# Varying an antibody Fv against a bacterial thiamine-binding domain protein

The binder covers a patch of neighbouring helices and the loop that runs from one of them into a strand. This surface offers small nonpolar side chains, exposed backbone and several charged groups. It belongs to a bacterial thiamine-binding protein domain-containing protein.

Target sequence: MLAEIQVSPRPSGTDDDRYAHVDAAIAVIESSGLVHEVGAMGTTVQGSPDEIWPLLRAVHEATLAAGADGVTSVIKVGQARGDAGPSILDLVGKFRRGSGECAPAAD

The binder is an antibody Fv with a heavy chain (HC) and a light chain (LC).

Starting design: VH: QVQLVQSGAEVKKPGASVKVSCKASGYTFTPYIMHWVRQAPGQGLEWMGRIQPDTGEAKYAPRLQDRVTMTRDTSTSTVYMELSSLRSEDTAVYYCARILFFSPDAYWGQGTTVTVSS VL: DVVMTQSPLSLPVTLGQPASISCKSSQSIPEALQLLWLHWFQQRPGQSPRRLIYKGTDRGSGVPDRFSGSGSGTDFTLKISRVEAEDVGVYYCMQIGKDRGTFGQGTRLEIK

A model of the two together, with the target as the first chain:
Amino acid sequence: MLAEIQVSPRPSGTDDDRYAHVDAAIAVIESSGLVHEVGAMGTTVQGSPDEIWPLLRAVHEATLAAGADGVTSVIKVGQARGDAGPSILDLVGKFRRGSGECAPAAD
Amino acid sequence: QVQLVQSGAEVKKPGASVKVSCKASGYTFTPYIMHWVRQAPGQGLEWMGRIQPDTGEAKYAPRLQDRVTMTRDTSTSTVYMELSSLRSEDTAVYYCARILFFSPDAYWGQGTTVTVSS
Amino acid sequence: DVVMTQSPLSLPVTLGQPASISCKSSQSIPEALQLLWLHWFQQRPGQSPRRLIYKGTDRGSGVPDRFSGSGSGTDFTLKISRVEAEDVGVYYCMQIGKDRGTFGQGTRLEIK
């Protein structure tokens, strides 16, 4: 299963640390033991459904626990029936086949 | 059944390097962070760093950052920890561990004794 | 850096009696985040560590229900309701945060 989460806490941090609440959310992901990639517009995480769903809730709520007055999150999930969730390569590979020349560099 | 099996004991001289391996089995290797932890004789546990097997990205304890390198080989489900410029204080048992926040399971390797002596 | 401070460092306990181990973080972290980041490990003599508690309160696989974790603010506690002979060993709290993990110094539990 793959998930991407973007948290937008209000405020994003404190007077002393402008992004403290966002950083709290990222720290939950870092501590999860799951492979992830922190991007400019969100963080991608890979794991089983039983690992990902509680993590997504914890990431979202971490901003409130850190002191934000509210949070809006955008979440995308990819999951397959019966088997392990799709990999990043499984999702992106079909869009790369058209060029051929670019596919090896990203993997 | 999940297993983390580490390479055998090593004896090194000061200034040398050591590379310890940790082979994972019984689970899908690439989605799960691997930690390295060491324990000097009679001392507590010291976190050394962690690696993301999928990407190869690693983060290290600041005290060790200049001397430690963590790598992996996804084809063999194996992670490696290399410590350079060895000193007598690097004498320790070195562990790999898979520690998940949202799962009841955590697994440790059997440990690898590294002895640094002149 | 976060420093995790355990007390006591040595804990002699009579068989069948309760035991309590404290772990304090050097940084004030919101309660929900600290519970999410906090683990307790047991290391029996001559063995690899094993996890007892994850998410601050949840027992690991095969961990007896006499072990429990709790915490608030910077203060976290591992409790053993009735100490058994097999509980001899060293207990560590660990925090895993944004950039690094940190262990407490360890608490050596012995039977009186």
């Amino acid at each position: 299963m793959l998930a991407e989460i973007q948290v937008s806490p209000r405020p994003s941090g404190t007077d002393d640390d402008r992004y403290a609440h966002v950083d709290a959310a990222i720290a939950v992901i870092e501590s999860s033991g799951l492979v992830h990639e922190v991007g400019a517009m969100g963080t991608t995480v890979q794991g089983s459904p039983d690992e990902i769903w509680p993590l997504l809730r914890a990431v979202h709520e971490a901003t409130l626990a850190a002191g934000a007055d509210g949070v809006t999150s955008v979440i995308k999930v990819g999951q397959a029936r019966g088997d392990a969730g799709p990999s990043i390569l499984d999702l992106v590979g079909k869009f790369r086949r058209g060029s051929g020349e670019c596919a090896p560099a990203a993997d | 059944q999940v297993q983390l099996v580490q390479s055998g004991a090593e004896v090194k001289k000061p200034g040398a390097s050591v590379k310890v391996s940790c082979k994972a089995s019984g689970y899908t290797f690439t989605p799960y962070i691997m930690h390295w932890v060491r324990q000097a004789p009679g001392q507590g546990l010291e976190w050394m760093g962690r690696i993301q097997p999928d990407t190869g990205e690693a983060k290290y304890a600041p005290r060790l950052q200049d001397r430690v390198t963590m790598t992996r080989d996804t084809s063999t489900s194996t992670v490696y920890m290399e410590l350079s410029s060895l000193r007598s204080e690097d004498t320790a048992v070195y562990y790999c561990a898979r520690i998940l926040f949202f799962s009841p399971d955590a697994y440790w390797g059997q440990g690898t004794t590294v002895t640094v002596s002149s | 850096d976060v420093v995790m401070t355990q007390s006591p460092l040595s804990l002699p306990v009579t068989l069948g009696q309760p035991a309590s181990i404290s772990c304090k973080s050097s940084q004030s972290i919101p309660e929900a985040l600290q519970l999410l980041w906090l683990h307790w490990f047991q290391q029996r003599p001559g063995q690899s560590p094993r996890r007892l508690i994850y998410k601050g309160t949840d027992r690991g696989s095969g961990v007896p229900d006499r072990f429990s974790g709790s915490g608030s603010g910077t203060d976290f506690t591992l409790k053993i309701s009735r100490v058994e002979a097999e509980d001899v060993g060293v207990y560590y709290c660990m925090q895993i945060g944004k950039d690094r993990g940190t262990f407490g110094q360890g608490t050596r539990l012995e039977i009186k």

Numbering runs sequentially along each chain, and residues without an HC or LC prefix are the target's. All structures and binding outcomes here are computed predictions, untested by experiment. Each trial makes a substitution in the parent sequence, the best design so far.

## HC Asp54Lys

After HC Asp54Lys, does the binder bind the target more or less avidly? Less avidly, the prediction suggests.

The aspartate, in CDR-H2, rests against Val35. The lysine variant cannot be placed reliably on the target, so its contacts offer no explanation. Reversing the charge near the positive Arg96 is a plausible cause. The aspartate stays.

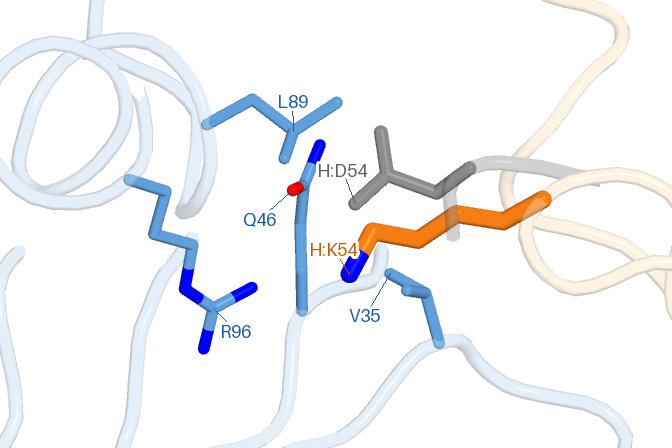
HC Asp54Lys near Val35, Gln46, Leu89 and Arg96, with the old side chain gray, the new one orange and target residues blue. Dashes in these pictures mark polar contacts in a single prediction; some don't hold up in repeat predictions, and the text doesn't count them.

## HC Arg50Asn

Which word fits the HC Arg50Asn variant's binding, stronger or weaker? Neither; it is predicted to be about equal.

The CDR-H2 arginine forms a salt bridge with Glu30, whereas the shorter asparagine makes no lasting contact. Glu30 also ends up near the like charge of LC Asp99. The bridge seems dispensable, perhaps because HC Lys59 pairs with Glu30 too. The parent sequence is unchanged.

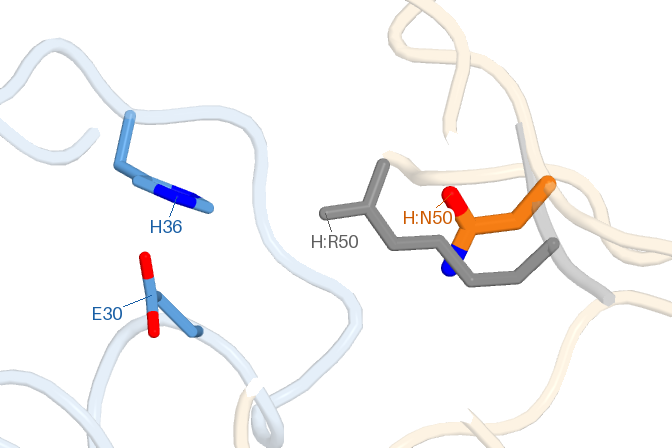
HC Arg50Asn with Glu30 and His36.

## HC Pro31Ser

Would HC Pro31Ser hurt the binder's grip on the target? No, it is predicted to improve it greatly.

Both residues bond backbone to backbone with Val35 from CDR-H1. Proline only leans on Gln46, while serine hydrogen-bonds to it. Elsewhere, HC Thr30 gains a backbone hydrogen bond to Gln46, HC Asp54 forms a salt bridge with Arg96, and LC Leu33 meets Ala65. Trading a rigid ring for a small polar residue may let the whole interface settle better. HC Ser31 is carried forward.

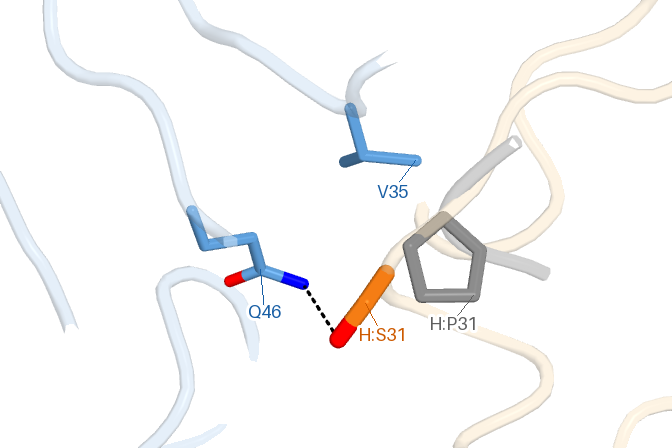
HC Pro31Ser with Val35 and Gln46.

## HC Phe101Arg

Does the binder bind the target better with HC Phe101Arg? No, its modelled binding is worse.

The CDR-H3 phenylalanine lies against Ser32 and bonds to its backbone. Arginine preserves this, reaches Val28 and Ser31, and hydrogen-bonds to Ser31, but LC Trp37 loses its own bond to that serine. The added contacts probably fail to repay this loss and the cost of putting a charge beside nonpolar Val28. The substitution is dropped.

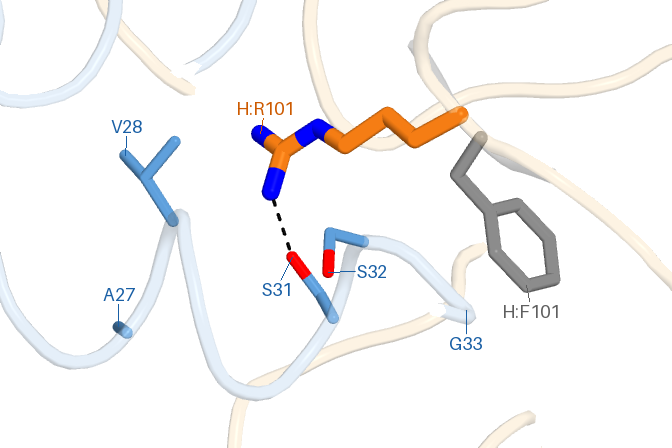
HC Phe101Arg with Val28, Ser31 and Ser32.

## LC Trp37Tyr

After LC Trp37Tyr, is the target held more or less avidly? More avidly, by prediction.

This framework tryptophan touches Ala27 and hydrogen-bonds to Ser31. Tyrosine instead sits against Val28 and Ser31 and bonds to the Val28 backbone. Its smaller ring, tipped with a hydroxyl, appears to fit this helix better. LC Tyr37 joins the parent sequence.

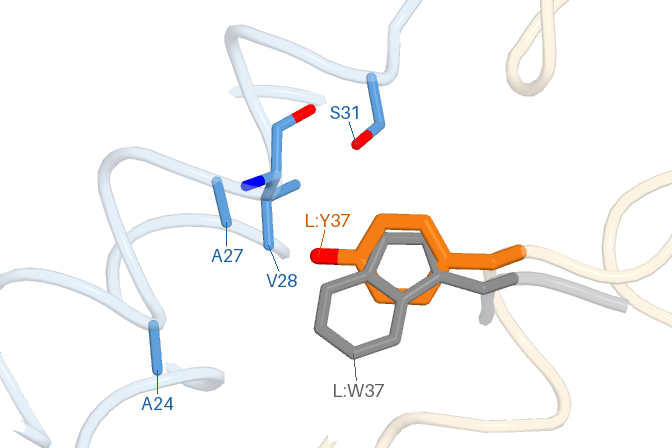
LC Trp37Tyr with Ala24, Ala27, Val28 and Ser31.

## HC Phe101Leu

Is binding stronger or weaker with HC Phe101Leu? Stronger, as computed.

Leucine retains phenylalanine's packing and backbone bond at Ser32 and adds contact with Ser31, although HC Leu100 loses touch with Leu34. Arginine also reaches Ser31 yet fares worse, so that contact alone cannot explain the gain. The site seems to prefer a compact, uncharged side chain. HC Leu101 is kept.

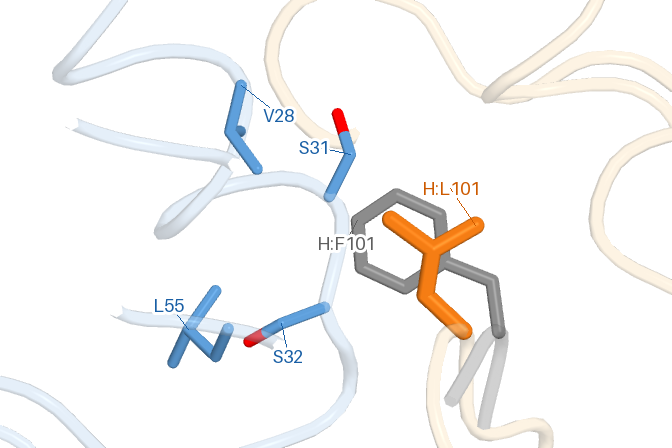
HC Phe101Leu with Val28, Ser31, Ser32 and Leu55.

## HC Thr55Asn

Would HC Thr55Asn loosen the binder's grip? No, binding is expected to hold steady.

Threonine and asparagine both rest against Arg96 from CDR-H2, so one small polar residue seems to stand in for the other. HC Gln52 gains a hydrogen bond to His36 without evident benefit. The threonine stays.

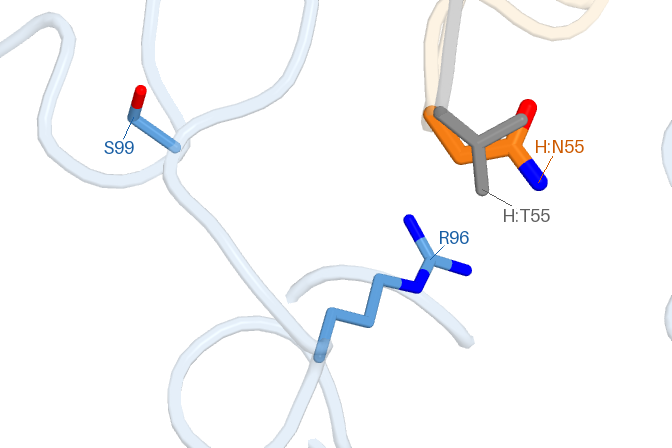
HC Thr55Asn with Arg96 and Ser99.

## LC Asp99Asn

Does the binder do better with LC Asp99Asn? No, predicted binding is about the same.

Neither residue keeps a contact with the target from this CDR-L3 position, which may be why removing the charge matters little. The HC Gln52 bond to His36 appears here too. The parent sequence stands.

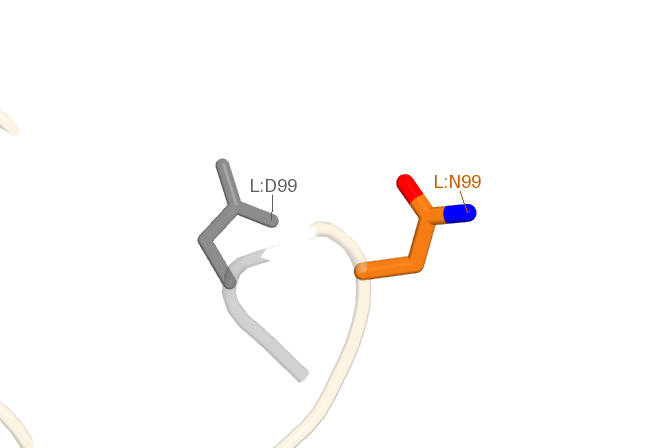
LC Asp99Asn, with the old binder laid onto the new pose and no target residue near enough to draw.

## HC Thr55Tyr

After HC Thr55Tyr, does the Fv bind more or less avidly? Apparently neither; computed binding looks unchanged.

Tyrosine keeps threonine's contact with Arg96 and extends to Ile88 and Leu89, while HC Pro53 settles against Val35. However, HC Ser31 loses its hydrogen bond to Gln46. The new packing and the lost bond may cancel out, and the substitution is not kept.

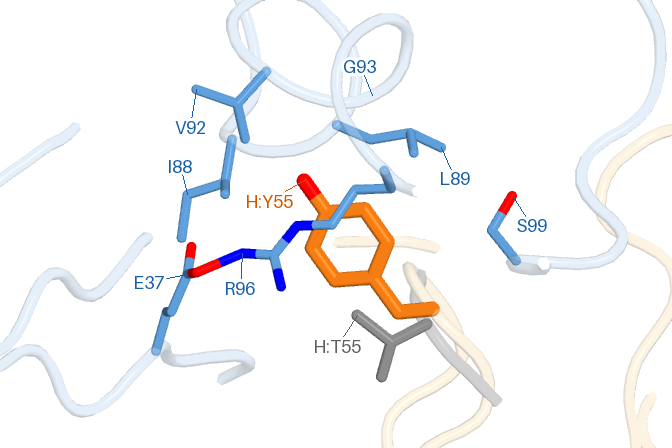
HC Thr55Tyr with Ile88, Leu89, Arg96 and nearby target residues.

## HC Pro53Thr

Stronger or weaker: which describes binding with HC Pro53Thr? Neither; the prediction is about equal.

Proline and threonine both merely graze Val35, so this CDR-H2 side chain probably contributes little. New contacts of HC Gln52 with His36 and LC Lys98 with Glu30 bring no clear advantage. The proline remains.

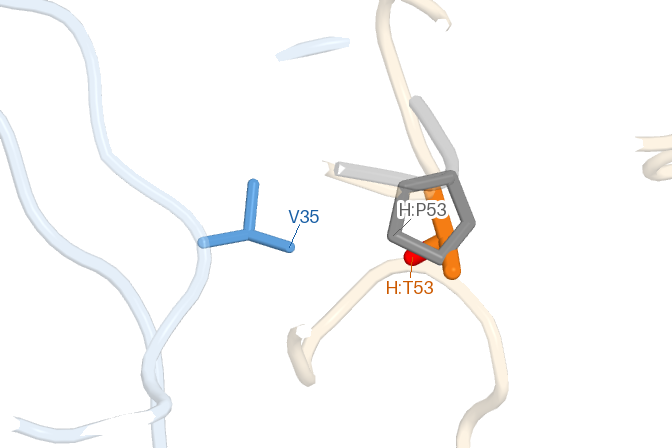
HC Pro53Thr with Val35.

## LC Asp99Thr

Would LC Asp99Thr weaken the hold on the target? No, modelled binding stays level.

Aspartate has no persistent partner on the target, and threonine only brushes Glu30, apparently too lightly to matter. The parent sequence is retained.

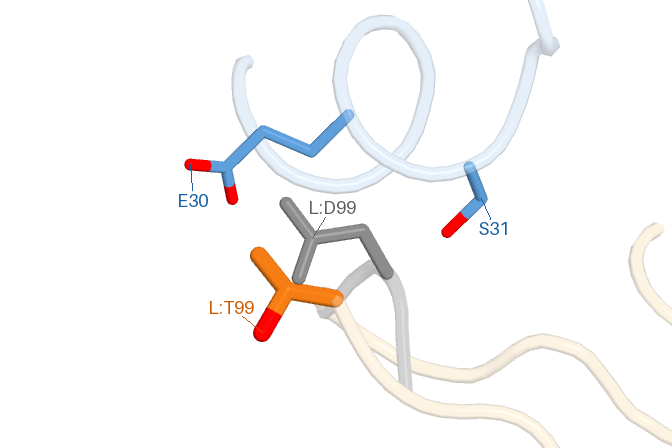
LC Asp99Thr with Glu30 and Ser31.

## HC Ile33Val

Is the target bound better with HC Ile33Val? No, about the same in the prediction.

Valine, a carbon shorter, gives up isoleucine's contact with Leu34 but preserves the packing and backbone bond at Gly33. HC Gln52 bonds to His36, and LC Lys98 meets Glu30. Either these gains compensate or Gly33 is the partner that matters for this CDR-H1 residue. The isoleucine stays.

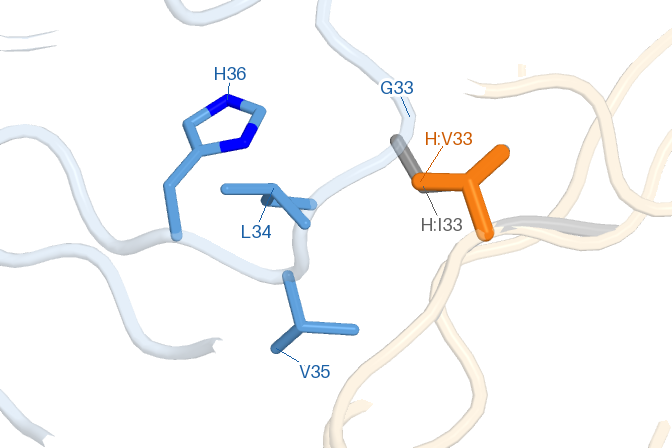
HC Ile33Val with Gly33, Leu34, Val35 and His36.

## LC Leu36Val

After LC Leu36Val, is binding more or less avid? Less avid, according to the computation.

The CDR-L1 leucine lies against Val28, while valine has no stable contact. Packing also disappears between HC Phe102 and Val28, HC Ser31 and Gln46, and LC Leu33 and Ala65. In exchange, LC Leu33 touches Ala24, and salt bridges link HC Arg50 to Glu30 and LC Lys98 to Asp23. These apparently cannot replace the nonpolar cover that leucine's reach helps give Val28. The leucine stays.

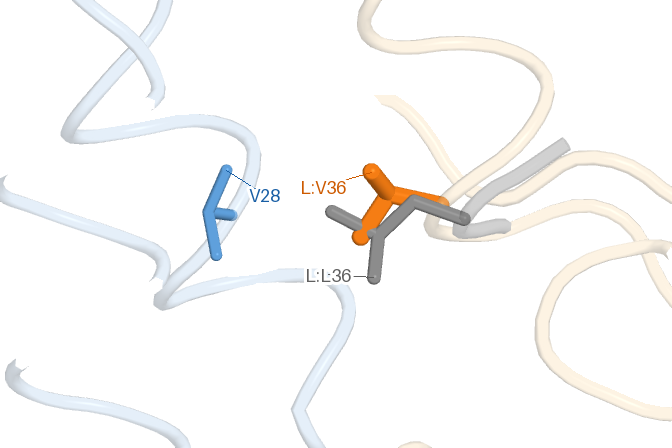
LC Leu36Val with Val28.

## LC Asp99Tyr

Does LC Asp99Tyr make binding stronger or weaker? Neither; it is computed to be about equal.

Unlike aspartate, tyrosine rests on Glu30, but the salt bridge from HC Lys59 to that glutamate is lost. This looks like an even trade, and the substitution is left out.

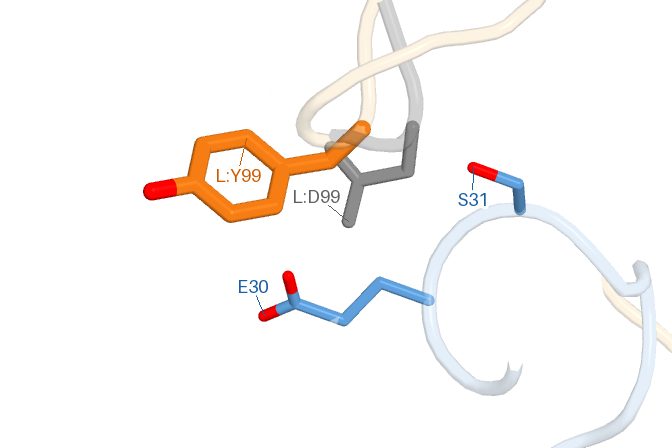
LC Asp99Tyr with Glu30 and Ser31.

## LC Arg59Leu

Would LC Arg59Leu hurt the binder's grip? No, predicted binding holds steady.

Neither arginine nor leucine engages the target consistently from this framework position, which likely explains why so different a side chain has so little effect. The parent sequence is unchanged.

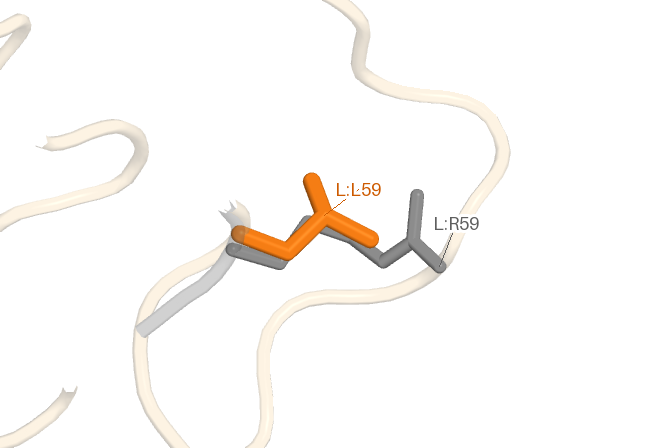
LC Arg59Leu, with no target residue near enough to draw.

## HC Pro31Ser, LC Trp37Tyr and HC Phe101Leu together

The best design of the series carries these three substitutions. It is predicted to bind far better than the starting design, and its interface is modelled with confidence.

Final design: VH: QVQLVQSGAEVKKPGASVKVSCKASGYTFTSYIMHWVRQAPGQGLEWMGRIQPDTGEAKYAPRLQDRVTMTRDTSTSTVYMELSSLRSEDTAVYYCARILLFSPDAYWGQGTTVTVSS VL: DVVMTQSPLSLPVTLGQPASISCKSSQSIPEALQLLYLHWFQQRPGQSPRRLIYKGTDRGSGVPDRFSGSGSGTDFTLKISRVEAEDVGVYYCMQIGKDRGTFGQGTRLEIK

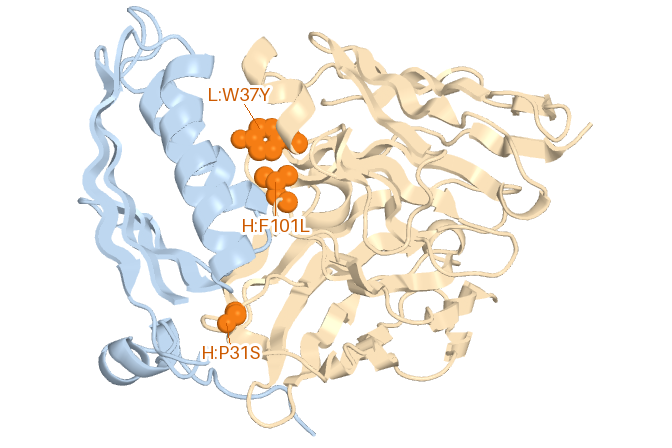
The final complex, with the target pale blue, the binder pale orange and the side chains of HC Ser31, HC Leu101 and LC Tyr37 as orange spheres.

## What this target wants from a binder

The predictions favor a binder that pairs with the target's backbone: HC Leu101 with Ser32, HC Ile33 with Gly33, and HC Ser31 with Val35. They prefer a small polar residue at HC 31 that can bond to Gln46, and a medium-sized nonpolar one at HC 101. Isoleucine or valine serves at HC 33.

On the helices, they favor enclosing Val28, with leucine's length at LC 36 and a hydrogen-bonding tyrosine at LC 37. HC Phe102 adds to that cover, and HC Tyr32 and HC Lys59 engage Glu51 and Glu30 respectively, though no trial varies these three. Near Arg96, aspartate is preferred to lysine at HC 54.

The changes to avoid are a positive charge at HC 54 or HC 101, proline at HC 31, and shortening LC 36 to valine. The substitutions tried at HC 50, HC 53, HC 55, LC 59 and LC 99 leave predicted binding about level, even when they add contacts, so each new contact is best weighed against what it displaces.